# Talking to a β-strand surface: an antibody Fv against a peptidase S24/S26 domain

The target was a peptidase S24/S26A/S26B/S26C domain-containing protein from unclassified Gammaproteobacteria, and the sequence shown may be only one domain of it.

Target sequence: MLNLFQVSGVSMMPSYKPRQYVLSFASRNIKKDDVIVFKDSKNEKFIKRVSWVNNEKFKVQSDNKNYPSVILGKVLETKDIIGKVIFKF

The binder was an antibody Fv, a VH paired with a VL, each numbered sequentially from its own first residue.

Starting design, VH and VL: VH: EVQLVESGGGVVQPGRSLRLSCAASGFTISDLSMHWVRQAPGKGPEWVAVILFDGSNKHSADSVKGRFTISRDNSFNTLYLQMNSLGPEDTAVYYCARDSLDDVDDIGLILFDFWGQGTLVTVSS VL: QSVLTQPPSVSGAPGQRVTISCTGSSSNTGFIVVLHWYQQLPGRAPKLLIFDNNRRPSGVPDRFSGSKSGTSASLAITGLQTEDEAYYYCQSADGIPNIVVFGGGTKVTVL

Here is the predicted structure of the unmutated complex.
Amino acid sequence: MLNLFQVSGVSMMPSYKPRQYVLSFASRNIKKDDVIVFKDSKNEKFIKRVSWVNNEKFKVQSDNKNYPSVILGKVLETKDIIGKVIFKF
Amino acid sequence: EVQLVESGGGVVQPGRSLRLSCAASGFTISDLSMHWVRQAPGKGPEWVAVILFDGSNKHSADSVKGRFTISRDNSFNTLYLQMNSLGPEDTAVYYCARDSLDDVDDIGLILFDFWGQGTLVTVSS
Amino acid sequence: QSVLTQPPSVSGAPGQRVTISCTGSSSNTGFIVVLHWYQQLPGRAPKLLIFDNNRRPSGVPDRFSGSKSGTSASLAITGLQTEDEAYYYCQSADGIPNIVVFGGGTKVTVL
């Protein structure tokens, strides 16, 4: 299962620039340093790098170190993963 | 008020070329990805091409690859579709469509929140 | 590359509920699928009706709703009205070379 998204923010700069398209492959089998797309309880979508994984839990980080976000530091659940980013353009 | 106005459609013979225009008002096309979508009579829409915000990053459907070229002129806020080597299978109403997303923190969806009224292209011998 | 399959038509009497399915190709895995729906009135351009599976843009009545289960999505129209007679298309953005894919469309007929 593939999904395309458009980067809208700066949280993953310089790796992902605003308005780039990213292609995600649906998988919950993630590991540290994977870039993933996931949702929160309000169905808002995020692109982040996996910083920690344990069973069905994970944490994320932003590639832009000057970009604070409340999602960083929360323990997230793999059921909310939409997919792993495999391509950008 | 947002508007998209397509023009340049008409009746052409197979093998000929045609250039479509889409004049945008109420927003700036260089801030967004812009698309062409076509609809053959009695059929569903078919995506044709996209030009991304940086202007040089362009993609087109397999059915038109190598024949159609999307472009834009930011000073006239206008999107174009150059259509070469037209065949009967290219007969359709051609829409320009805006890929506009809510201003969200990280990532947005690819969808068409506004469509023009379309311009008819008929390829007929 | 995904194929989105819709029934060619559905019908209902005024006040009834109709549903329109949109089913992905066999490559779907049952993960989260992001689909959008468009309404096309006769002689008009398509108009965004439902996005992100179940969200309504401003101005779309709440009798229109979207849902998904596994590899399938559904658009439901409750309290069917004569002005709902139109074609309805699902759409995904799921790959290359064809970045955007539409379903073939479903005609809703109001009896």
């Amino acid at each position: 299962m593939l999904n395309l998204f458009q980067v809208s923010g700066v949280s993953m700069m310089p790796s992902y620039k605003p308005r780039q398209y990213v292609l995600s492959f649906a998988s919950r089998n993630i590991k540290k340093d994977d870039v993933i797309v996931f949702k929160d309880s309000k169905n808002e979508k995020f692109i982040k790098r996996v910083s920690w994984v344990n069973n069905e839990k994970f944490k994320v980080q932003s590639d832009n170190k000057n970009y604070p976000s409340v999602i960083l530091g929360k323990v997230l659940e793999t059921k909310d993963i939409i997919g792993k980013v495999i391509f950008k353009f | 008020e947002v508007q998209l106005v397509e023009s340049g459609g008409g009746v052409v013979q197979p093998g000929r070329s045609l250039r479509l225009s889409c004049a945008a008002s109420g927003f700036t096309i260089s801030d967004l990805s812009m698309h062409w979508v076509r609809q053959a009579p009695g059929k569903g829409p078919e995506w044709v091409a996209v030009i991304l915000f940086d202007g040089s990053n362009k993609h087109s459907a397999d059915s038109v690859k190598g024949r159609f070229t999307i472009s834009r002129d930011n000073s006239f806020n206008t999107l174009y579709l150059q259509m070469n080597s037209l065949g009967p299978e290219d007969t359709a109403v051609y829409y320009c469509a805006r890929d506009s997303l809510d201003d969200v923190d990280d990532i947005g969806l690819i969808l068409f929140d506004f469509w023009g009224q379309g311009t008819l292209v008929t390829v007929s011998s | 590359q995904s194929v989105l399959t819709q029934p060619p038509s559905v019908s209902g009497a005024p006040g009834q509920r109709v549903t329109i399915s949109c089913t992905g190709s066999s490559s779907n895995t049952g993960f989260i699928v992001v689909l959008h729906w468009y309404q096309q009135l006769p002689g008009r351009a398509p108009k965004l009706l439902i996005f992100d599976n179940n969200r309504r843009p401003s101005g779309v009545p709440d009798r229109f709703s979207g849902s998904k289960s596994g590899t399938s999505a559904s658009l439901a129209i409750t309290g069917l009205q004569t002005e709902d007679e139109a074609y309805y298309y699902c759409q995904s953005a799921d790959g290359i070379p064809n970045i955007v894919v539409f379903g073939g469309g479903t005609k809703v007929t109001v009896l």

Every structure here was computed, and each effect came from comparing how favorable the modelled interfaces looked; nothing was measured.

The site was mostly β-strand. On the target, Leu2 to Val7 formed one strand, Arg19 to Leu23 another, and Val37 to Lys39 and Asn43 to Lys48 lined a further side. Phe5, Tyr21, Phe46, Phe87 and Phe89 made it greasy, while Lys45 and Lys48 added positive charge. In the starting model, the third VH loop did most of the work: VH Asp106 met target Ser8, Gly9, Ser11 and Lys48, and VH Ile107 and Ile110 covered Phe5. The VL contributed Asp52, near target Asn43 and Lys45, and Ala93, whose backbone paired with that of Leu4.

Edits were tried one after another, each on the best design so far, which I'll call the incumbent.

## VH L52F and F53H

For the binder carrying VH L52F and F53H, association with the target was predicted to be favored over the starting design. VH Leu52 had packed on target Tyr21 and Phe89, and Phe52 covered the same pair. VH Phe53 had packed on Pro18 and Arg19; His53 kept only Arg19. Elsewhere, VL Ile96 gained packing on Phe87. An aromatic ring probably suited the two aromatic target residues beside position 52, but the replacements came together, so neither could take the credit. Both were carried forward.

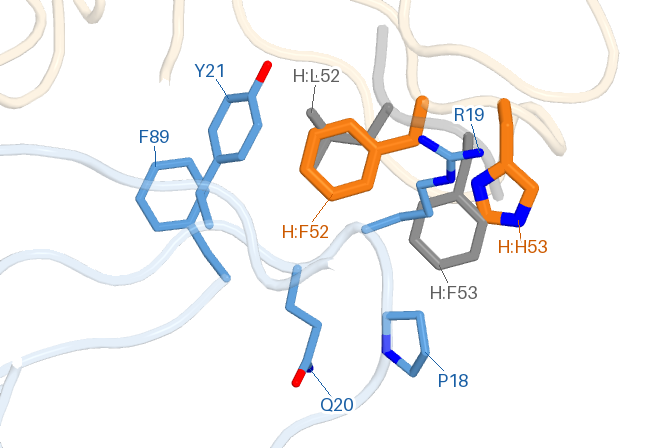
Close-up of VH L52F and F53H, with old side chains gray, new ones orange, and target Pro18, Arg19, Gln20, Tyr21 and Phe89 blue. In every panel, a dashed line is a polar contact in that particular model; some don't hold up in repeat predictions, and the text doesn't count them.

## VH I107V and I110P

Consider VH I107V with I110P, a pair that was predicted to worsen binding by a large margin. In the incumbent, VH Ile107 packed on target Phe5, Lys45, Phe46 and Ile47, and its backbone hydrogen-bonded to Ser8. VH Ile110 packed on Leu4, Phe5 and Tyr21. The model could not place either replacement with confidence, so there were no new contacts to read. Proline's rigid backbone may have been poorly tolerated in this loop, though the pair was never separated. The incumbent stayed.

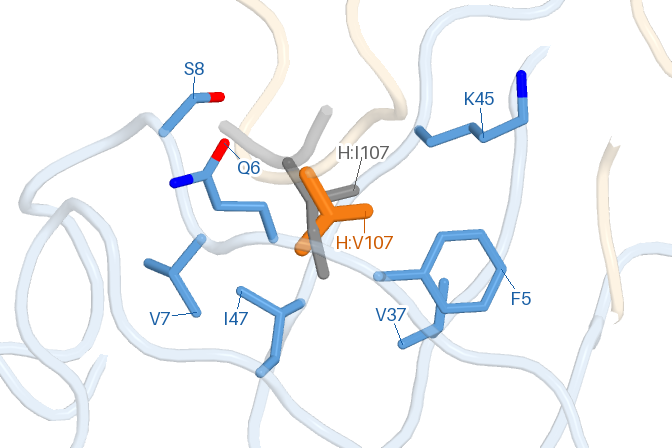
Close-up of VH I107V, with target Phe5, Gln6, Val7, Ser8, Val37, Lys45 and Ile47.

## VH D99E

In this computational comparison, VH D99E was predicted to strengthen binding. VH Asp99 had made one hydrogen bond, to target Tyr21. Glu99 kept it, added another to Gln6, and packed on Tyr21 as well. The likely reason is length: glutamate carries the same charge as aspartate on a longer side chain. This was a single replacement, so the gain belonged to it, and it joined the incumbent.

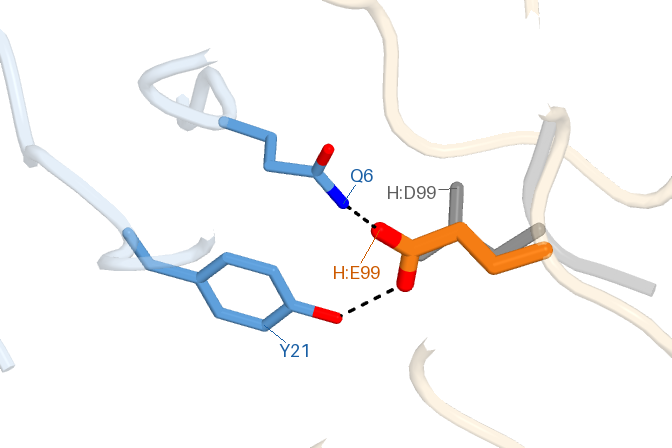
Close-up of VH D99E, with target Gln6 and Tyr21.

## VH F52Y and VL G95F

The modelled binding of the variant with VH F52Y and VL G95F fell far short of the incumbent's. The contacts at the edited positions looked richer, which makes this candidate instructive. VH Tyr52 still packed on target Tyr21 and Phe89, and its side chain hydrogen-bonded to the backbone of Phe89. VL Gly95 had hardly met Leu4, whereas Phe95 packed on Leu23, Phe87 and Phe89. But VL Ala93 lost its backbone pairing with Leu4, and VL Ile99 lost Tyr21. A bulky ring in place of glycine may have disturbed that VL loop, though the blame could not be divided. Neither replacement was kept.

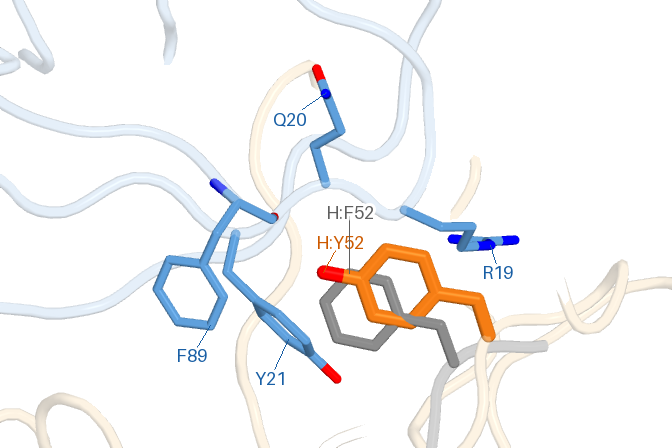
Close-up of VH F52Y, with target Arg19, Gln20, Tyr21 and Phe89.

## VH D106S and G108S

We tried VH D106S with G108S, and binding to the target dropped sharply, per the model. VH Asp106 had formed a salt bridge with target Lys48, hydrogen bonds to Ser11 and the backbone of Ile47, and packing on Phe46 and Ile47. Ser106 lost all of that, keeping only the backbone hydrogen bonds to Ser8 and Gly9. VH Ser108 kept glycine's backbone pairing with Gln6. The visible losses sat at 106, where neutral serine could not replace the charge facing Lys48, but the pair was tested only as a pair. The incumbent stood.

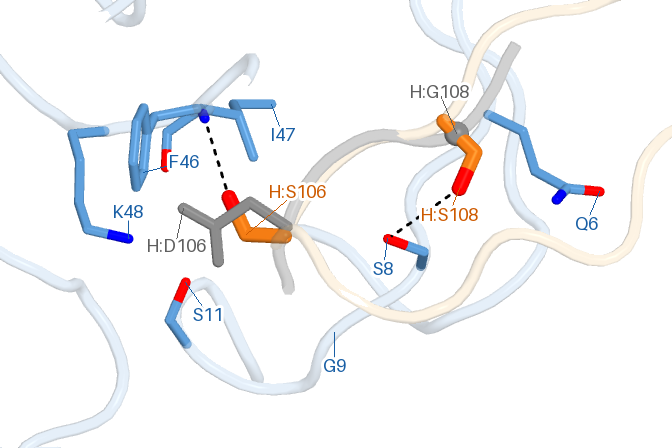
Close-up of VH D106S and G108S, with target Gln6, Ser8, Gly9, Ser11, Phe46, Ile47 and Lys48.

## VL D52S

What was modelled next was VL D52S, and it appeared to impair binding to the target. VL Asp52 had hydrogen-bonded to target Asn43 and formed a salt bridge with Lys45. Ser52 made only slight contact with Lys45. There were compensations: VH Leu101 packed on Arg19, VH Asp102 gained a backbone hydrogen bond to Ser8, and VH Asp106 paired backbone to backbone with Lys45. They did not make up the deficit, probably because serine has no charge to offer a lysine. Asp52 was retained.

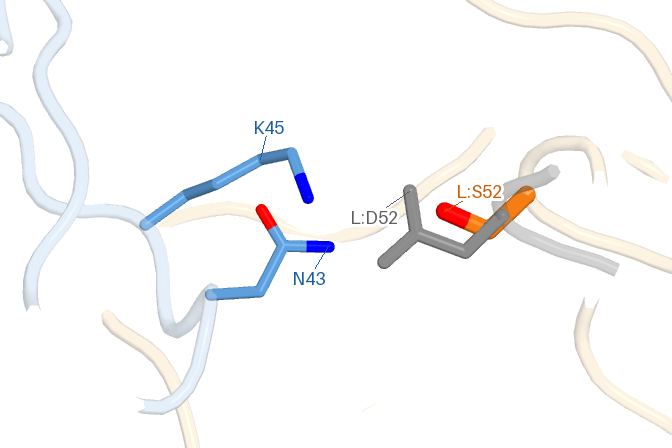
Close-up of VL D52S, with target Asn43 and Lys45.

## VH N57K and VL G95K

For the binder carrying VH N57K and VL G95K, association with the target was predicted to be strongly disfavored relative to the incumbent. VH Lys57 brushed target Phe89 no more firmly than Asn57 had. VL Lys95 moved its slight contact from Leu4 to Leu2. VH Ser33 gained a hydrogen bond to Tyr21, but VL Val34 lost Phe5, VL Ile99 lost Tyr21, and VL Ala93 again lost its backbone pairing with Leu4. As with phenylalanine, a large side chain at VL 95 may have upset the loop, though VH N57K came along too. Both were dropped.

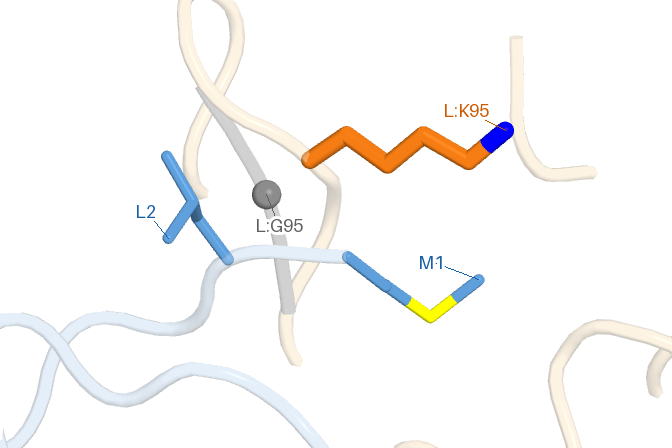
Close-up of VL G95K, the old binder laid onto the new pose, with target Met1 and Leu2.

## VH H59N and VL A93Y

Consider VH H59N with VL A93Y, which was predicted to worsen binding severely. VH His59 had packed on target Phe89, and VL Ala93 had paired its backbone with that of Leu4. Neither new residue settled into a position the model trusted. Tyrosine is far larger than alanine and may not have fitted so close to the strand, but losing the histidine could also have mattered. The incumbent was unchanged.

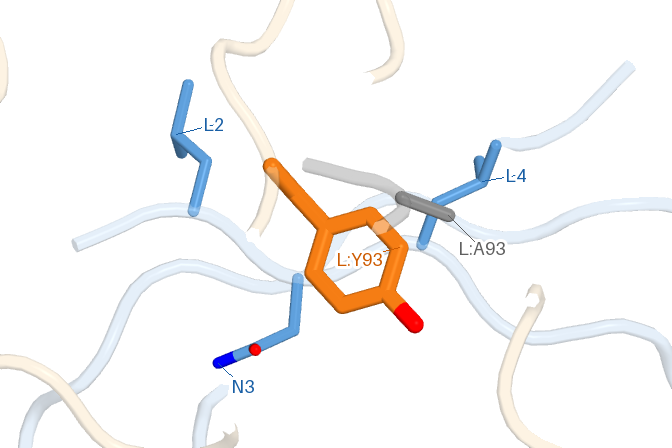
Close-up of VL A93Y, with target Leu2, Asn3 and Leu4.

## VH G108T

In the same kind of comparison, VH G108T was predicted to strengthen binding. VH Thr108 kept the backbone pairing with target Gln6 that Gly108 had made. Around it, VH Asp106 paired its backbone with Lys45, VH Ile110 did so with Leu4, and VH Leu109 swapped Lys45 for Asn3. On the VL, Val34 lost Phe5 and Asp52 lost Asn43. That mixed ledger does not fully explain the gain; threonine, less flexible than glycine, may have steadied the loop. It was carried forward.

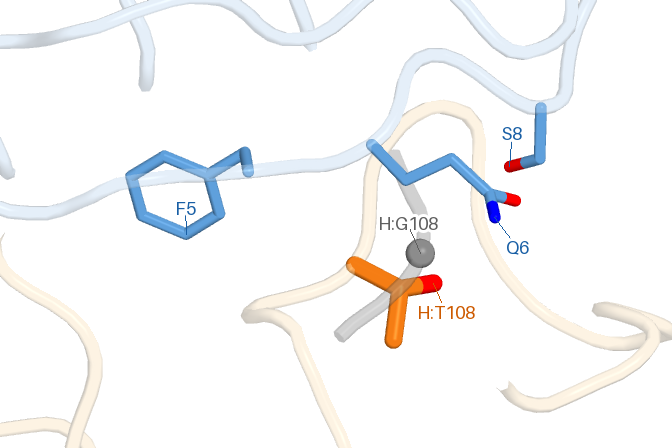
Close-up of VH G108T, with target Phe5, Gln6 and Ser8.

## VH I107W and VL V33G

The variant with VH I107W and VL V33G was predicted to outperform the incumbent. VH Trp107 kept its backbone hydrogen bond to target Ser8, packed on Phe5, Val37, Lys39, Lys45, Phe46 and Ile82, and hydrogen-bonded through its side chain to the backbone of Phe46. VH Asp102 and Asp105 both gained salt bridges with Lys45. VL Gly33, like Val33, made only slight contact, near Met1. A large aromatic side chain plausibly suited this broad greasy patch, but the pair left the credit shared. Both replacements entered the incumbent.

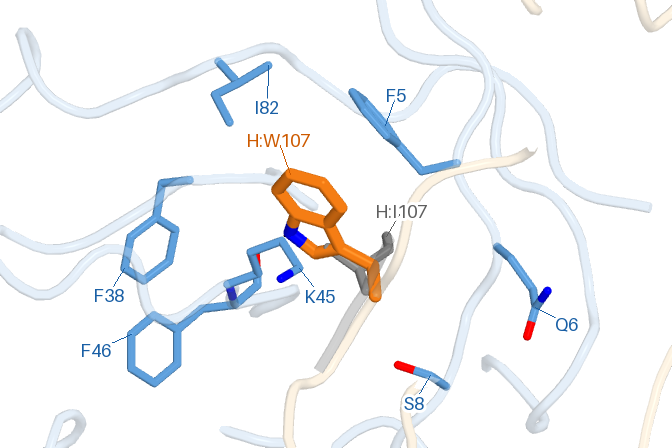
Close-up of VH I107W, with target Phe5, Gln6, Ser8, Phe38, Lys45, Phe46 and Ile82.

## VH W107V

We tried VH W107V on its own, and binding to the target dropped, per the model. VH Val107 kept the backbone hydrogen bond to target Ser8 and packed on Phe5, Gln6, Lys45 and Ile47. Gone were Val37, Lys39, Phe46 and Ile82, along with the hydrogen bond to the backbone of Phe46. VH Asp102 lost its salt bridge with Lys45, although VL Asp52 regained one. Valine was probably too small to cover the patch. With VL Gly33 held constant, this isolated a preference for tryptophan over valine, and Trp107 stayed.

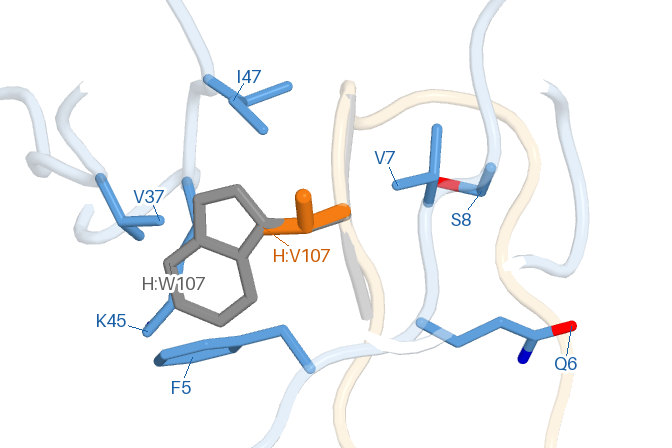
Close-up of VH W107V, with target Phe5, Gln6, Val7, Ser8, Val37, Lys45 and Ile47.

## VH D105S and D106E

What was modelled here was VH D105S with D106E, and it appeared to impair binding to the target greatly. VH Asp105 had formed a salt bridge with target Lys45 and a backbone pairing with Gly9. VH Asp106 had held Lys48, Ser11 and the backbone of Ile47. The model gave no trustworthy placement for either new residue. Serine removed a charge near Lys45, a plausible cost, but the longer Glu106 may have contributed. The incumbent remained.

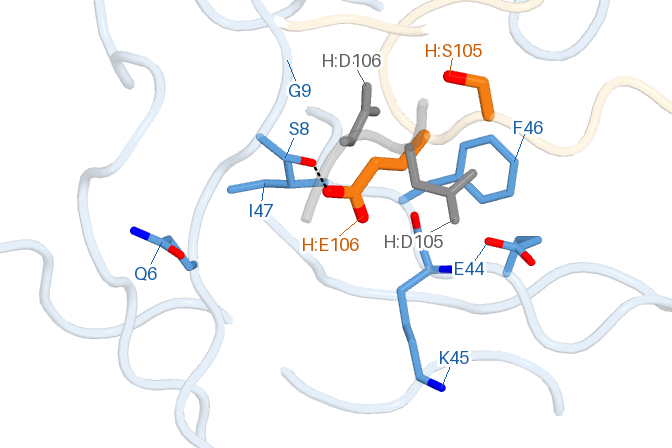
Close-up of VH D106E and D105S, with target Gln6, Ser8, Gly9, Glu44, Lys45, Phe46 and Ile47.

## VL N98F

For the binder carrying VL N98F, association with the target was predicted to be heavily disfavored relative to the incumbent. VL Asn98 had made no steady contact with the target, and Phe98 could not be placed reliably. The contacts therefore don't explain the drop; perhaps the much larger side chain disturbed the loop itself. Asn98 was kept.

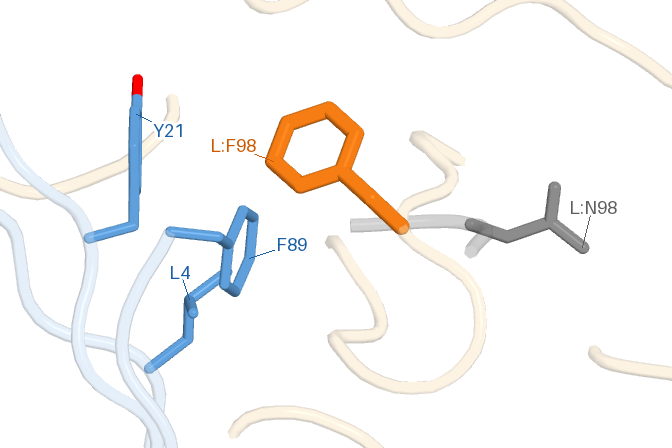
Close-up of VL N98F, with target Leu4, Tyr21 and Phe89.

## VL T29P

Consider VL T29P, which was predicted to worsen binding by a wide margin. VL Thr29 had only grazed target Met1, and the model was unsure where Pro29 belonged. Lost contacts cannot account for so large an effect, though proline's restricted backbone may have altered the loop. Thr29 remained.

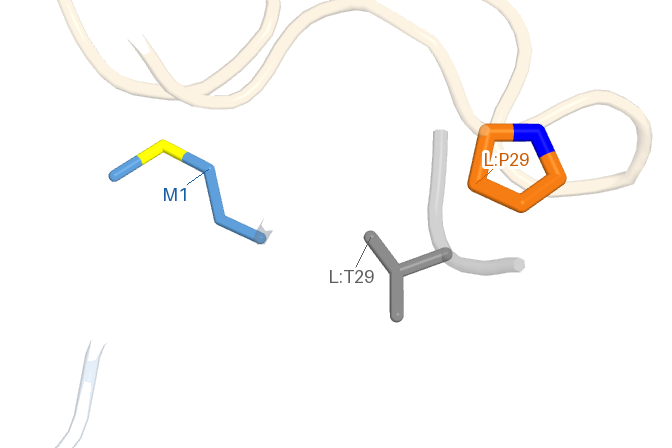
Close-up of VL T29P, the variant laid onto the earlier design's pose, with target Met1.

## VH D106E and L109P

In the computed comparison, VH D106E with L109P was predicted to weaken binding drastically. VH Asp106 had its usual network around target Ser8, Ser11 and Lys48, and VH Leu109 packed on Phe5. Neither replacement was placed with confidence. Proline may have strained the loop, but Glu106 had again arrived with a partner, so its own effect stayed unknown. The incumbent held.

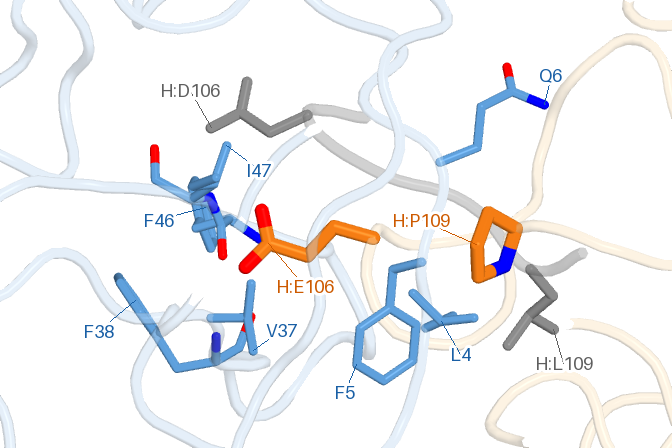
Close-up of VH D106E and L109P, the variant laid onto the earlier design's pose, with target Leu4, Phe5, Gln6, Val37, Phe38, Phe46 and Ile47.

## The final design

The best design carried VH L52F, F53H, D99E, I107W and G108T, plus VL V33G. It was predicted to bind far better than the starting design.

Final design, VH and VL: VH: EVQLVESGGGVVQPGRSLRLSCAASGFTISDLSMHWVRQAPGKGPEWVAVIFHDGSNKHSADSVKGRFTISRDNSFNTLYLQMNSLGPEDTAVYYCARESLDDVDDWTLILFDFWGQGTLVTVSS VL: QSVLTQPPSVSGAPGQRVTISCTGSSSNTGFIGVLHWYQQLPGRAPKLLIFDNNRRPSGVPDRFSGSKSGTSASLAITGLQTEDEAYYYCQSADGIPNIVVFGGGTKVTVL

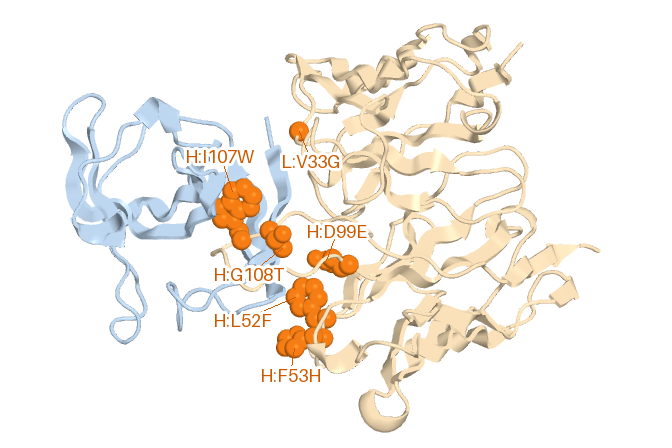
The whole final complex, target pale blue and binder pale orange, with the side chains that differ from the start as orange spheres.

## What this target wants from a binder

The predictions favored a third VH loop that combined acid with a large aromatic. At VH 107, tryptophan over target Phe5, Val37, Phe46 and Ile82 was preferred to valine. At VH 99, glutamate, reaching Gln6 and Tyr21, was preferred to aspartate. At VH 108, threonine was preferred to glycine.

They also favored keeping acids near the lysines. VL Asp52 had the clearest support, since serine alone was worse there. VH Asp105 and Asp106 looked important too, but every change to them came with another. At VH 52, an aromatic facing Tyr21 and Phe89 looked suitable, with the same caution.

The predictions advised against phenylalanine at VL 98 and proline at VL 29, even though neither original residue gripped the target. They gave weaker, paired warnings against proline at VH 109 or 110, and against bulk at VL 93 or 95, where the backbone pairing with Leu4 seemed worth protecting. And as VH F52Y with VL G95F showed, added contacts did not guarantee a better predicted binder.